The target is large ribosomal subunit protein bL19 from Wolbachia pipientis subsp. Culex pipiens. The site spans its N-terminal helix, several strands and the neighbouring loops.

Target sequence: MTNLLEKFNEQQIQRLAKEMPAFCPGDDLKVTFKVVDSTGERIQIFEGVCISKRNRGLHSSFSVRKVSHGESIVSQFFVYSPALISVQVMRKGKVRRAKLYYLCKLFGKAARIKERTTYVKKKSK

Starting minibinder, 68 residues: DDAMYQIFQKLSEEEIDELEERMIELSRNFQPKESNEHVAFQNIYQAIMWFIYLARQFKKFLREEENR

The two are predicted to dock like this:
């Protein structure tokens, strides 16, 4: 039932609410979370750049990328999961502007060639 | 999504408990050779454990709604 599901989602959001900083893709984040490994449950930290953020109510999530020993490593985190302990913004991302917006890197992302908003929606990676 | 919650209704609490136990066992027994394998497993593990958490909470919610 849609009404029942909405009620459930609202209850869980209220119950699982935690302090979350405002952040955007491009920001450097320090994510503290619980993991399970061969020695049991322990707390781990993942530091990297936020590369995506999905706002889906109870199902909101974000992904963070770091480079470790020459490898790109991506981890996904669920905002309301009890395994996510905290998120800290370490550094705000650069505002990327088309300095020569008339130029050259036109792949349909946030290129702003004074067109009013060719909506950039292709996020299939 | 609606499909996920329909699955939650069909799963028994015993099936949810079994899934959790299997995931914990898999995590303890998984021996990654490289760090990228470790992170890939942890991503899947965390997603499934979140699914399990929500399934339990939803079943608890439904019981509470019946009892008021």
């Amino acid at each position: 039932m849609t009404n029942l599901l909405e009620k459930f989602n609202e209850q869980q959001i209220q119950r699982l609410a935690k302090e979350m900083p405002a952040f955007c893709p491009g920001d450097d984040l320090k994510v503290t979370f619980k993991v399970v490994d061969s020695t049991g449950e322990r707390i781990q930290i993942f530091e990297g750049v936020c590369i995506s953020k999905r706002n889906r109510g109870l199902h909101s999530s974000f992904s963070v990328r770091k480079v470790s020993h020459g490898e790109s490593i991506v981890s996904q985190f669920f905002v309301y999961s009890p395994a996510l302990i905290s998120v800290q913004v370490m550094r705000k991302g650069k505002v990327r502007r088309a300095k020569l917006y008339y130029l050259c890197k036109l792949f349909g992302k946030a290129a702003r060639i004074k067109e009013r908003t060719t909506y950039v929606k292709k996020k299939s990676k | 999504d609606d499909a996920m919650y329909q699955i939650f209704q069909k799963l028994s609490e015993e099936e949810i408990d079994e899934l959790e136990e299997r995931m914990i066992e898999l995590s303890r027994n998984f021996q990654p050779k490289e760090s990228n394998e470790h992170v890939a497993f942890q991503n899947i593990y965390q997603a499934i454990m979140w699914f399990i958490y929500l399934a339990r909470q939803f079943k608890k919610f439904l019981r509470e709604e019946e009892n008021r």

All structures and binding outcomes here come from computation, and none has been measured. Each trial makes substitutions in the best binder so far, called the parent.

In trial 1, which direction does binding move with serine 35 to leucine and phenylalanine 58 to leucine? Binder Ser35 grazes target Glu71 and Ile73, while Phe58 rests against target Leu5 and Phe8.

Prediction: Nowhere; it stays about flat, and the parent stands. The binder's Leu35 meets target Ser68 and Ile73, but its Leu58 reaches only target Phe8. A small gain may offset a small loss.

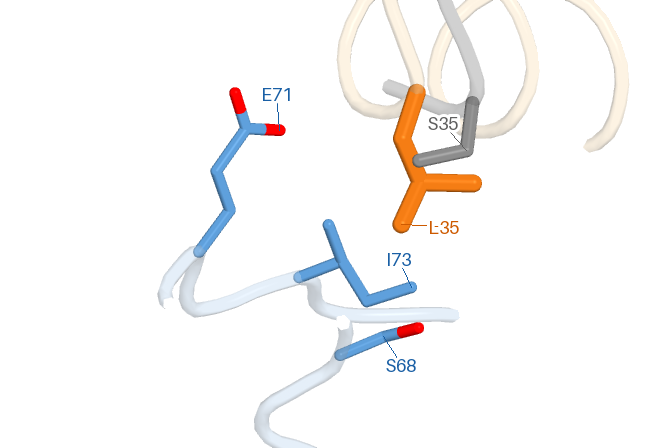
Serine 35 to leucine, with the old side chain gray, the new one orange, and target Ser68, Glu71 and Ile73 blue. Dashes in these pictures mark polar contacts in a single prediction; some don't hold up in repeat predictions, and the text doesn't count them.

Is the interaction likely to be reinforced in trial 2 by aspartate 2 to glutamate and serine 35 to glutamate? Binder Asp2 only brushes target Leu5, as Ser35 does target Glu71 and Ile73.

Prediction: Yes, likely reinforced, and this becomes the parent. Binder Glu2 settles against target Leu5. Glu35 forms a salt bridge with target Lys66, hydrogen-bonds to Ser68 and leans on Ile73. That charge pairing plausibly helps, though neither substitution is tested alone.

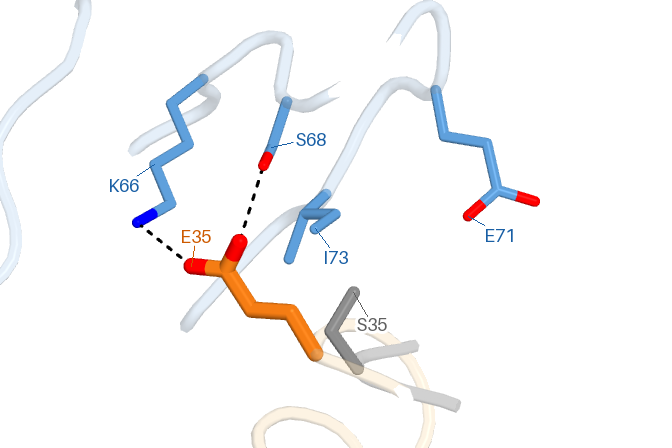
Serine 35 to glutamate, beside target Lys66, Ser68, Glu71 and Ile73.

Does trial 3 improve binding with aspartate 1 to tyrosine, asparagine 36 to histidine and tyrosine 53 to tryptophan? Binder Asp1 skims target His59, and Asn36 hydrogen-bonds to target Glu71 and touches Ile73. Tyr53 hydrogen-bonds to target Arg15 and covers Leu16 and Pro82.

Prediction: No, binding stays about the same, so none is kept. Binder Tyr1 engages target Arg54, Arg56 and His59, and His36 retains the asparagine's partners. Trp53 loses the bond to target Arg15, perhaps cancelling any gain.

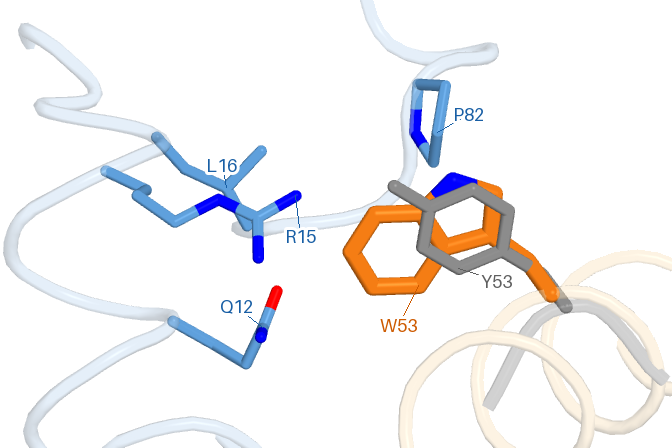
Tyrosine 53 to tryptophan, beside target Arg15, Leu16 and Pro82.

In trial 4, is binding better after glutamate 13 to proline and asparagine 36 to lysine, or not? Binder Glu13 has no lasting target contact, while Asn36 hydrogen-bonds to target Glu71 and touches Ile73.

Prediction: Not better; essentially unchanged, and the parent stays. Binder Pro13 remains off the interface, and Lys36 only skims target Glu71, Ser72 and Ile73. The asparagine's hydrogen bond appears dispensable.

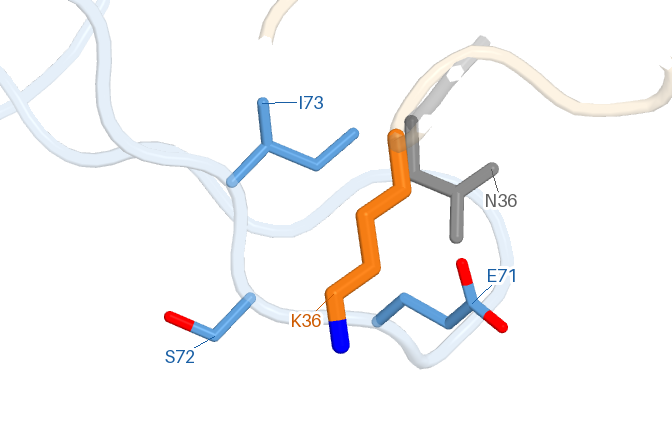
Asparagine 36 to lysine, beside target Glu71, Ser72 and Ile73.

Does trial 5, asparagine 36 to lysine with arginine 68 to glutamine, do anything to binding? Binder Asn36 contacts target Glu71 and Ile73, and Arg68 lies near the similarly positive target Lys7.

Prediction: Yes, it strengthens it, and both substitutions carry forward. Binder Lys36 again makes only glancing contact, and Gln68 has no steady partner. Elsewhere, binder Arg28 reaches target Ser38, and His38 bonds to target Gln44. Since the lysine brings no evident gain in trial 4, relief of repulsion at position 68 is the likelier cause.

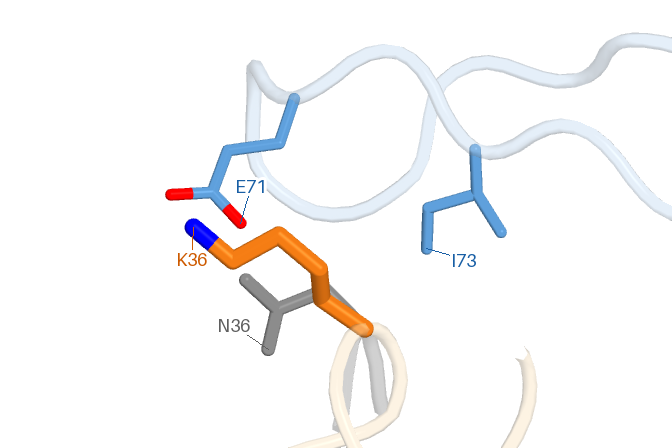
Asparagine 36 to lysine, beside target Glu71 and Ile73.

Which way does binding move in trial 6, with arginine 28 to lysine, tyrosine 45 to glutamine and glutamine 46 to arginine? Binder Arg28 touches target Ser38, Tyr45 lies against target Val36, and Gln46 hydrogen-bonds to the backbone of target Lys34.

Prediction: Upward, slightly, giving a new parent. Binder Lys28 still touches target Ser38, and Gln45 hydrogen-bonds to the backbone of target Val36. Arg46 bonds to the backbone of target Gln76 and lies along Phe77. These donors may suit exposed strand backbone, but other hydrogen bonds are lost and no single substitution can be credited.

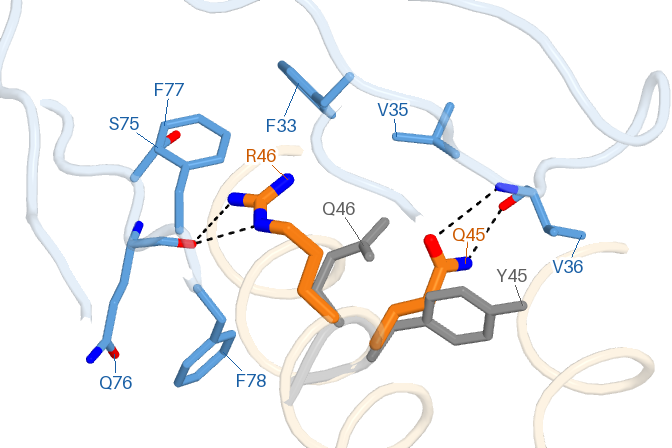
Glutamine 46 to arginine and tyrosine 45 to glutamine, beside target Val36, Gln76 and Phe77.

Is trial 7 likely to reinforce the interaction through glutamine 9 to alanine, lysine 33 to glutamate and arginine 46 to glycine? Binder Gln9 touches target Met1, Lys33 has no regular partner, and Arg46 holds target Gln76 and Phe77.

Prediction: No, likely left as is, and the parent remains. None of the new residues keeps steady target contact. Binder Asn43 gains a hydrogen bond to target Ser75, which may compensate, or the arginine may simply contribute little.

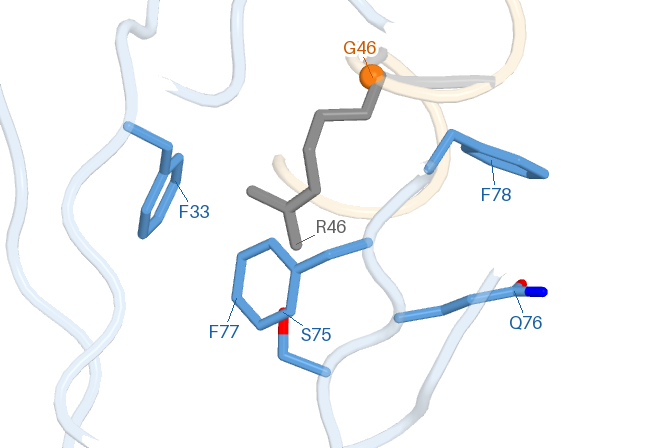
Arginine 46 to glycine, beside target Ser75, Gln76 and Phe77.

In trial 8, do lysine 36 to methionine, glutamine 42 to asparagine and phenylalanine 58 to tryptophan make the binder bind better? Binder Lys36 grazes target Glu71 and Ile73, Gln42 touches target Val35 and bonds to Gln44, and Phe58 meets target Phe8.

Prediction: No, binding stays about the same, and nothing carries forward. Binder Met36 rests on target Glu71, and Asn42 keeps only the hydrogen bond. Trp58 spreads across target Met1, Leu4, Leu5 and Phe8, so wider coverage of this helix seems to offer little.

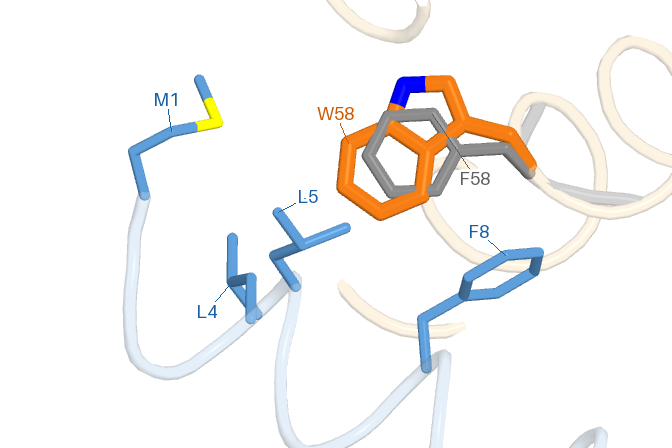
Phenylalanine 58 to tryptophan, beside target Met1, Leu4, Leu5 and Phe8.

Is binding better or not after trial 9, glutamine 42 to tryptophan and tryptophan 50 to leucine? Binder Gln42 contacts target Val35 and Gln44. Trp50 nestles among target Leu16, Leu58, Phe78, Tyr80, Ser81 and Pro82.

Prediction: Not better; about level, so the parent stays. Binder Leu50 retains only target Phe78 and Ser81, while Trp42 covers target Val35, Val36 and Asp37. Surface buried along the strand may replace what the smaller leucine gives up.

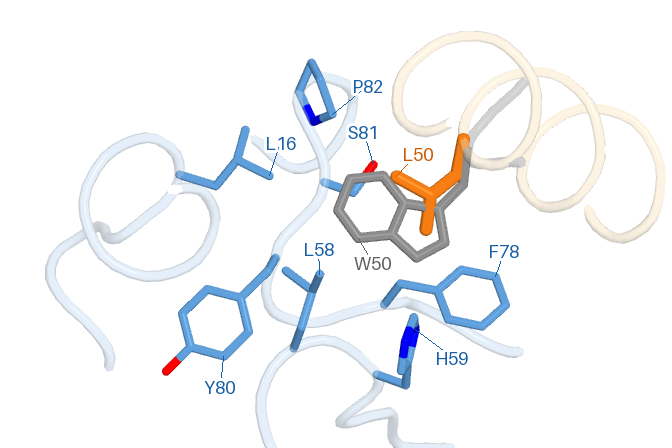
Tryptophan 50 to leucine, beside target Leu58, Phe78, Ser81 and Pro82.

In trial 10, do valine 39 to tryptophan and phenylalanine 58 to serine affect binding at all? Binder Val39 sits against target Phe46, Ile73 and Ser75, and Phe58 against target Phe8.

Prediction: Not really, the pair is neutral and is not kept. Binder Trp39 reaches target Gln44, Phe46, Lys66 and Ile73, and Ser58 still touches target Phe8. Hydrogen bonds to target Asn9 and His59 pass from binder Tyr5 to Asp1. These exchanges may balance out.

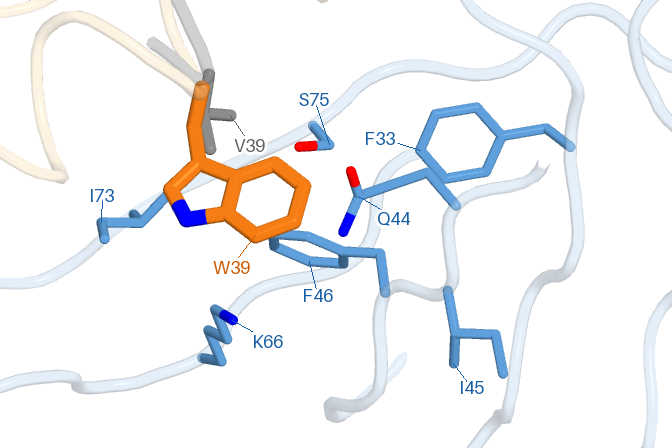
Valine 39 to tryptophan, beside target Gln44, Phe46, Lys66 and Ile73.

Where does trial 11 move binding, with tyrosine 5 to phenylalanine, lysine 28 to arginine and tryptophan 50 to tyrosine? Binder Tyr5 touches target Leu5 and Phe8 and hydrogen-bonds to Asn9 and His59. Lys28 meets target Ser38, and Trp50 fills the patch around target Phe78.

Prediction: Downward, so the parent stands. Binder Phe5, lacking the hydroxyl, loses both bonds and touches only target Met1 and Leu5. Arg28 keeps target Ser38. Tyr50 trades packing against target Leu16 and Leu58 for a bond to the latter's backbone. The losses at position 5 are a plausible cause, though position 50 may contribute.

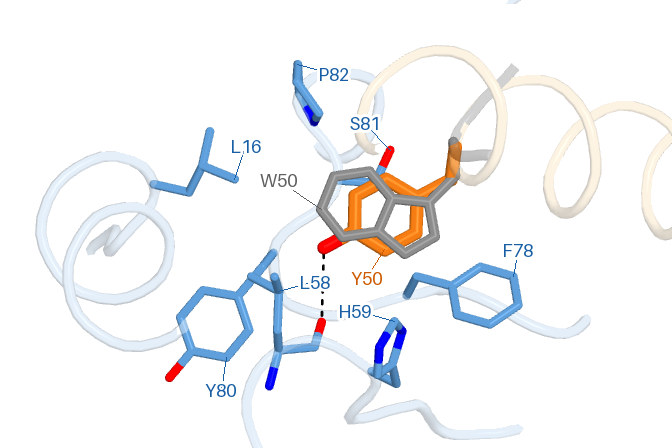
Tryptophan 50 to tyrosine, beside target Leu16, Leu58, Phe78 and Tyr80.

In trial 12, are asparagine 43 to threonine and glutamate 65 to tryptophan likely to reinforce the interaction? Binder Asn43 hydrogen-bonds to the backbone of target Val74 and Gln76. Glu65 touches target Leu4 and forms a salt bridge with Lys7.

Prediction: No, likely left as is, and neither is kept. Binder Thr43 bonds to target Ser75 and touches Gln76, while Trp65 retains only target Leu4. New contacts from binder Arg46 to target Phe33 and Ser75 may cushion the losses.

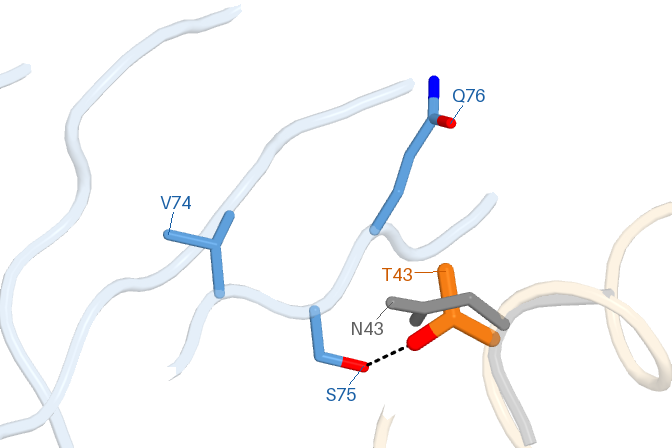
Asparagine 43 to threonine, beside target Val74, Ser75 and Gln76.

Does the binder hold better in trial 13, with histidine 38 to leucine and glutamate 65 to tyrosine? Binder His38 just brushes target Gln44, and Glu65 engages target Leu4 and Lys7.

Prediction: No, binding stays about the same, and the parent remains. Binder Leu38 has no lasting contact, and Tyr65 touches only target Leu4. The salt bridge again looks expendable, perhaps because water competes for it at the interface's edge.

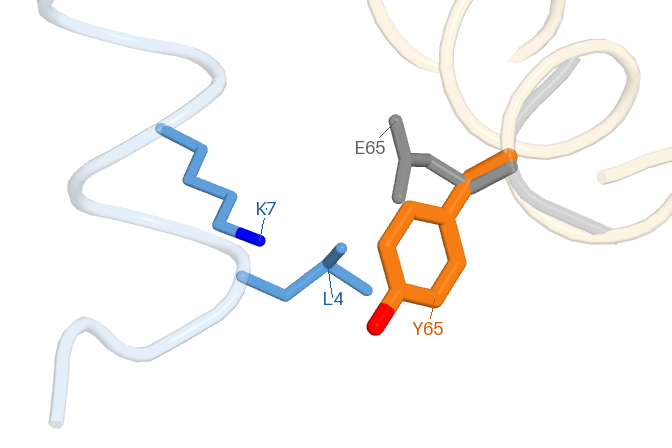
Glutamate 65 to tyrosine, beside target Leu4 and Lys7.

After lysine 28 to arginine and arginine 46 to glutamate in trial 14, is binding better or not? Binder Lys28 touches target Ser38, while Arg46 bonds to the backbone of target Gln76 and lies along Phe77.

Prediction: It is worse, and both are dropped. Binder Arg28 adds contact with target Asp37. Glu46 shifts to target Phe78 and bonds to Ser81, while binder Ala47 loses its contact with that phenylalanine. Because glycine is tolerated at position 46, introducing an acid probably matters more than removing the arginine.

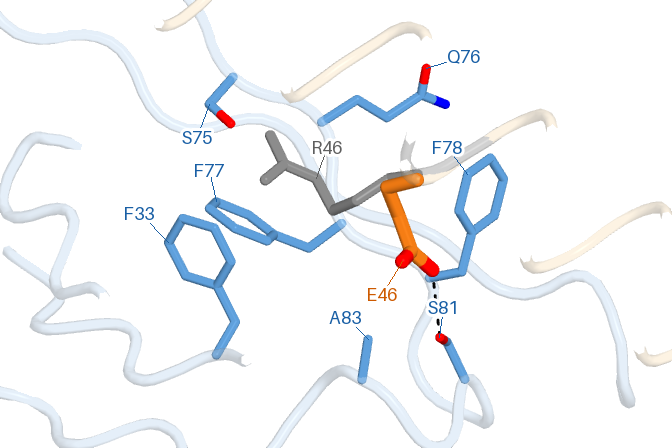
Arginine 46 to glutamate, beside target Gln76, Phe77, Phe78 and Ser81.

Does trial 15 change binding at all, with glutamine 42 to leucine, arginine 46 to glycine and tryptophan 50 to phenylalanine? Binder Gln42 contacts target Val35 and Gln44, Arg46 holds target Gln76 and Phe77, and Trp50 covers the patch around target Phe78.

Prediction: Not really, it is neutral, and the parent stays. Binder Leu42 keeps target Val35, and Gly46 loses contact. Phe50 retains target Phe78, Tyr80, Ser81 and Pro82, suggesting that a smaller nonpolar ring suffices.

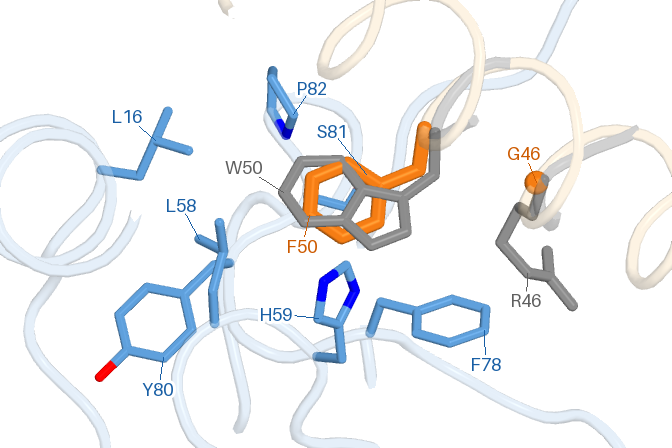
Tryptophan 50 to phenylalanine and arginine 46 to glycine, beside target Phe78, Tyr80, Ser81 and Pro82.

In trial 16, which direction does binding take with glutamine 9 to alanine, lysine 28 to arginine and glutamate 34 to serine? Binder Gln9 touches target Met1, Lys28 meets target Ser38, and Glu34 lies near the similarly negative target Glu71.

Prediction: It stays flat, and none carries forward. Binder Ala9 and Ser34 have no steady partners, and Arg28 keeps target Ser38. Removing this like-charge pair brings no evident gain, possibly because the binder's loop can flex to ease the repulsion.

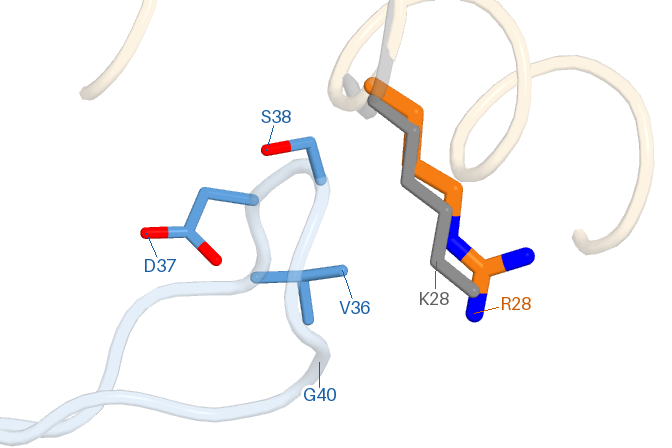
Lysine 28 to arginine, beside target Val36, Asp37 and Ser38.

Is the interaction likely to be reinforced in trial 17 by alanine 47 to glutamate and tryptophan 50 to phenylalanine? Binder Ala47 and Trp50 both rest on target Phe78, the tryptophan also covering the surrounding patch.

Prediction: No, likely undermined, so the parent stands. Binder Glu47 still presses against target Phe78, and Phe50 makes the same contacts as in trial 15. Since phenylalanine is tolerated there, the probable cost is placing a carboxylate against a nonpolar ring.

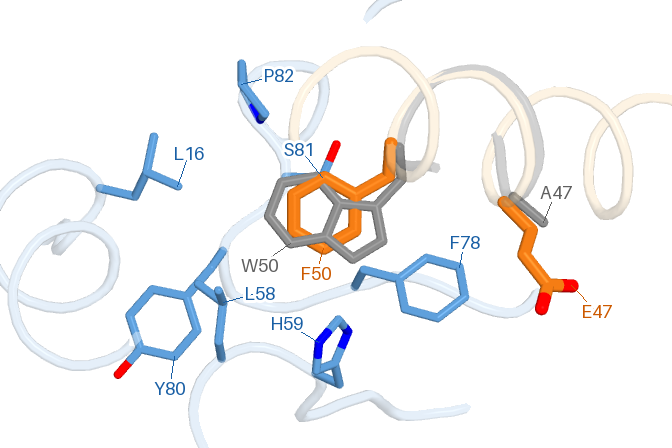
Tryptophan 50 to phenylalanine and alanine 47 to glutamate, beside target Phe78, Tyr80 and Pro82.

The best design is that of trial 6, which includes the substitutions from trials 2 and 5. It is predicted to bind far better than the start, with a confidently modelled interface.

Final sequence: DEAMYQIFQKLSEEEIDELEERMIELSKNFQPKEEKEHVAFQNIQRAIMWFIYLARQFKKFLREEENQ

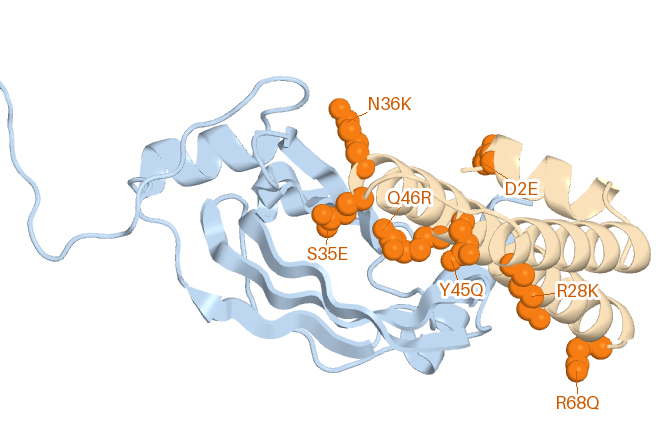
The final complex, with the target pale blue, the binder pale orange and side chains that differ from the start as orange spheres.

The predictions favor a binder whose third helix carries most of the interface. Against the patch around target Phe78, they favor a small nonpolar residue at binder position 47 and a hydrophobic one at 50, where tryptophan reaches furthest. Along the target's strands, they favor binder Glu35 paired with target Lys66, a hydrophobic side chain at 39, and hydrogen-bond donors at 43, 45 and 46, although 46 tolerates glycine. Along the target's helix, binder Tyr5, Tyr53, Gln57 and Phe61 supply aromatic packing and hydrogen bonds, while positions 58 and 65 accept varied side chains.

With the caution that every trial combines substitutions, the predictions also favor keeping the binder's Tyr5 hydroxyl, avoiding positive charge at 68 near target Lys7, and keeping acids out of positions 46 and 47.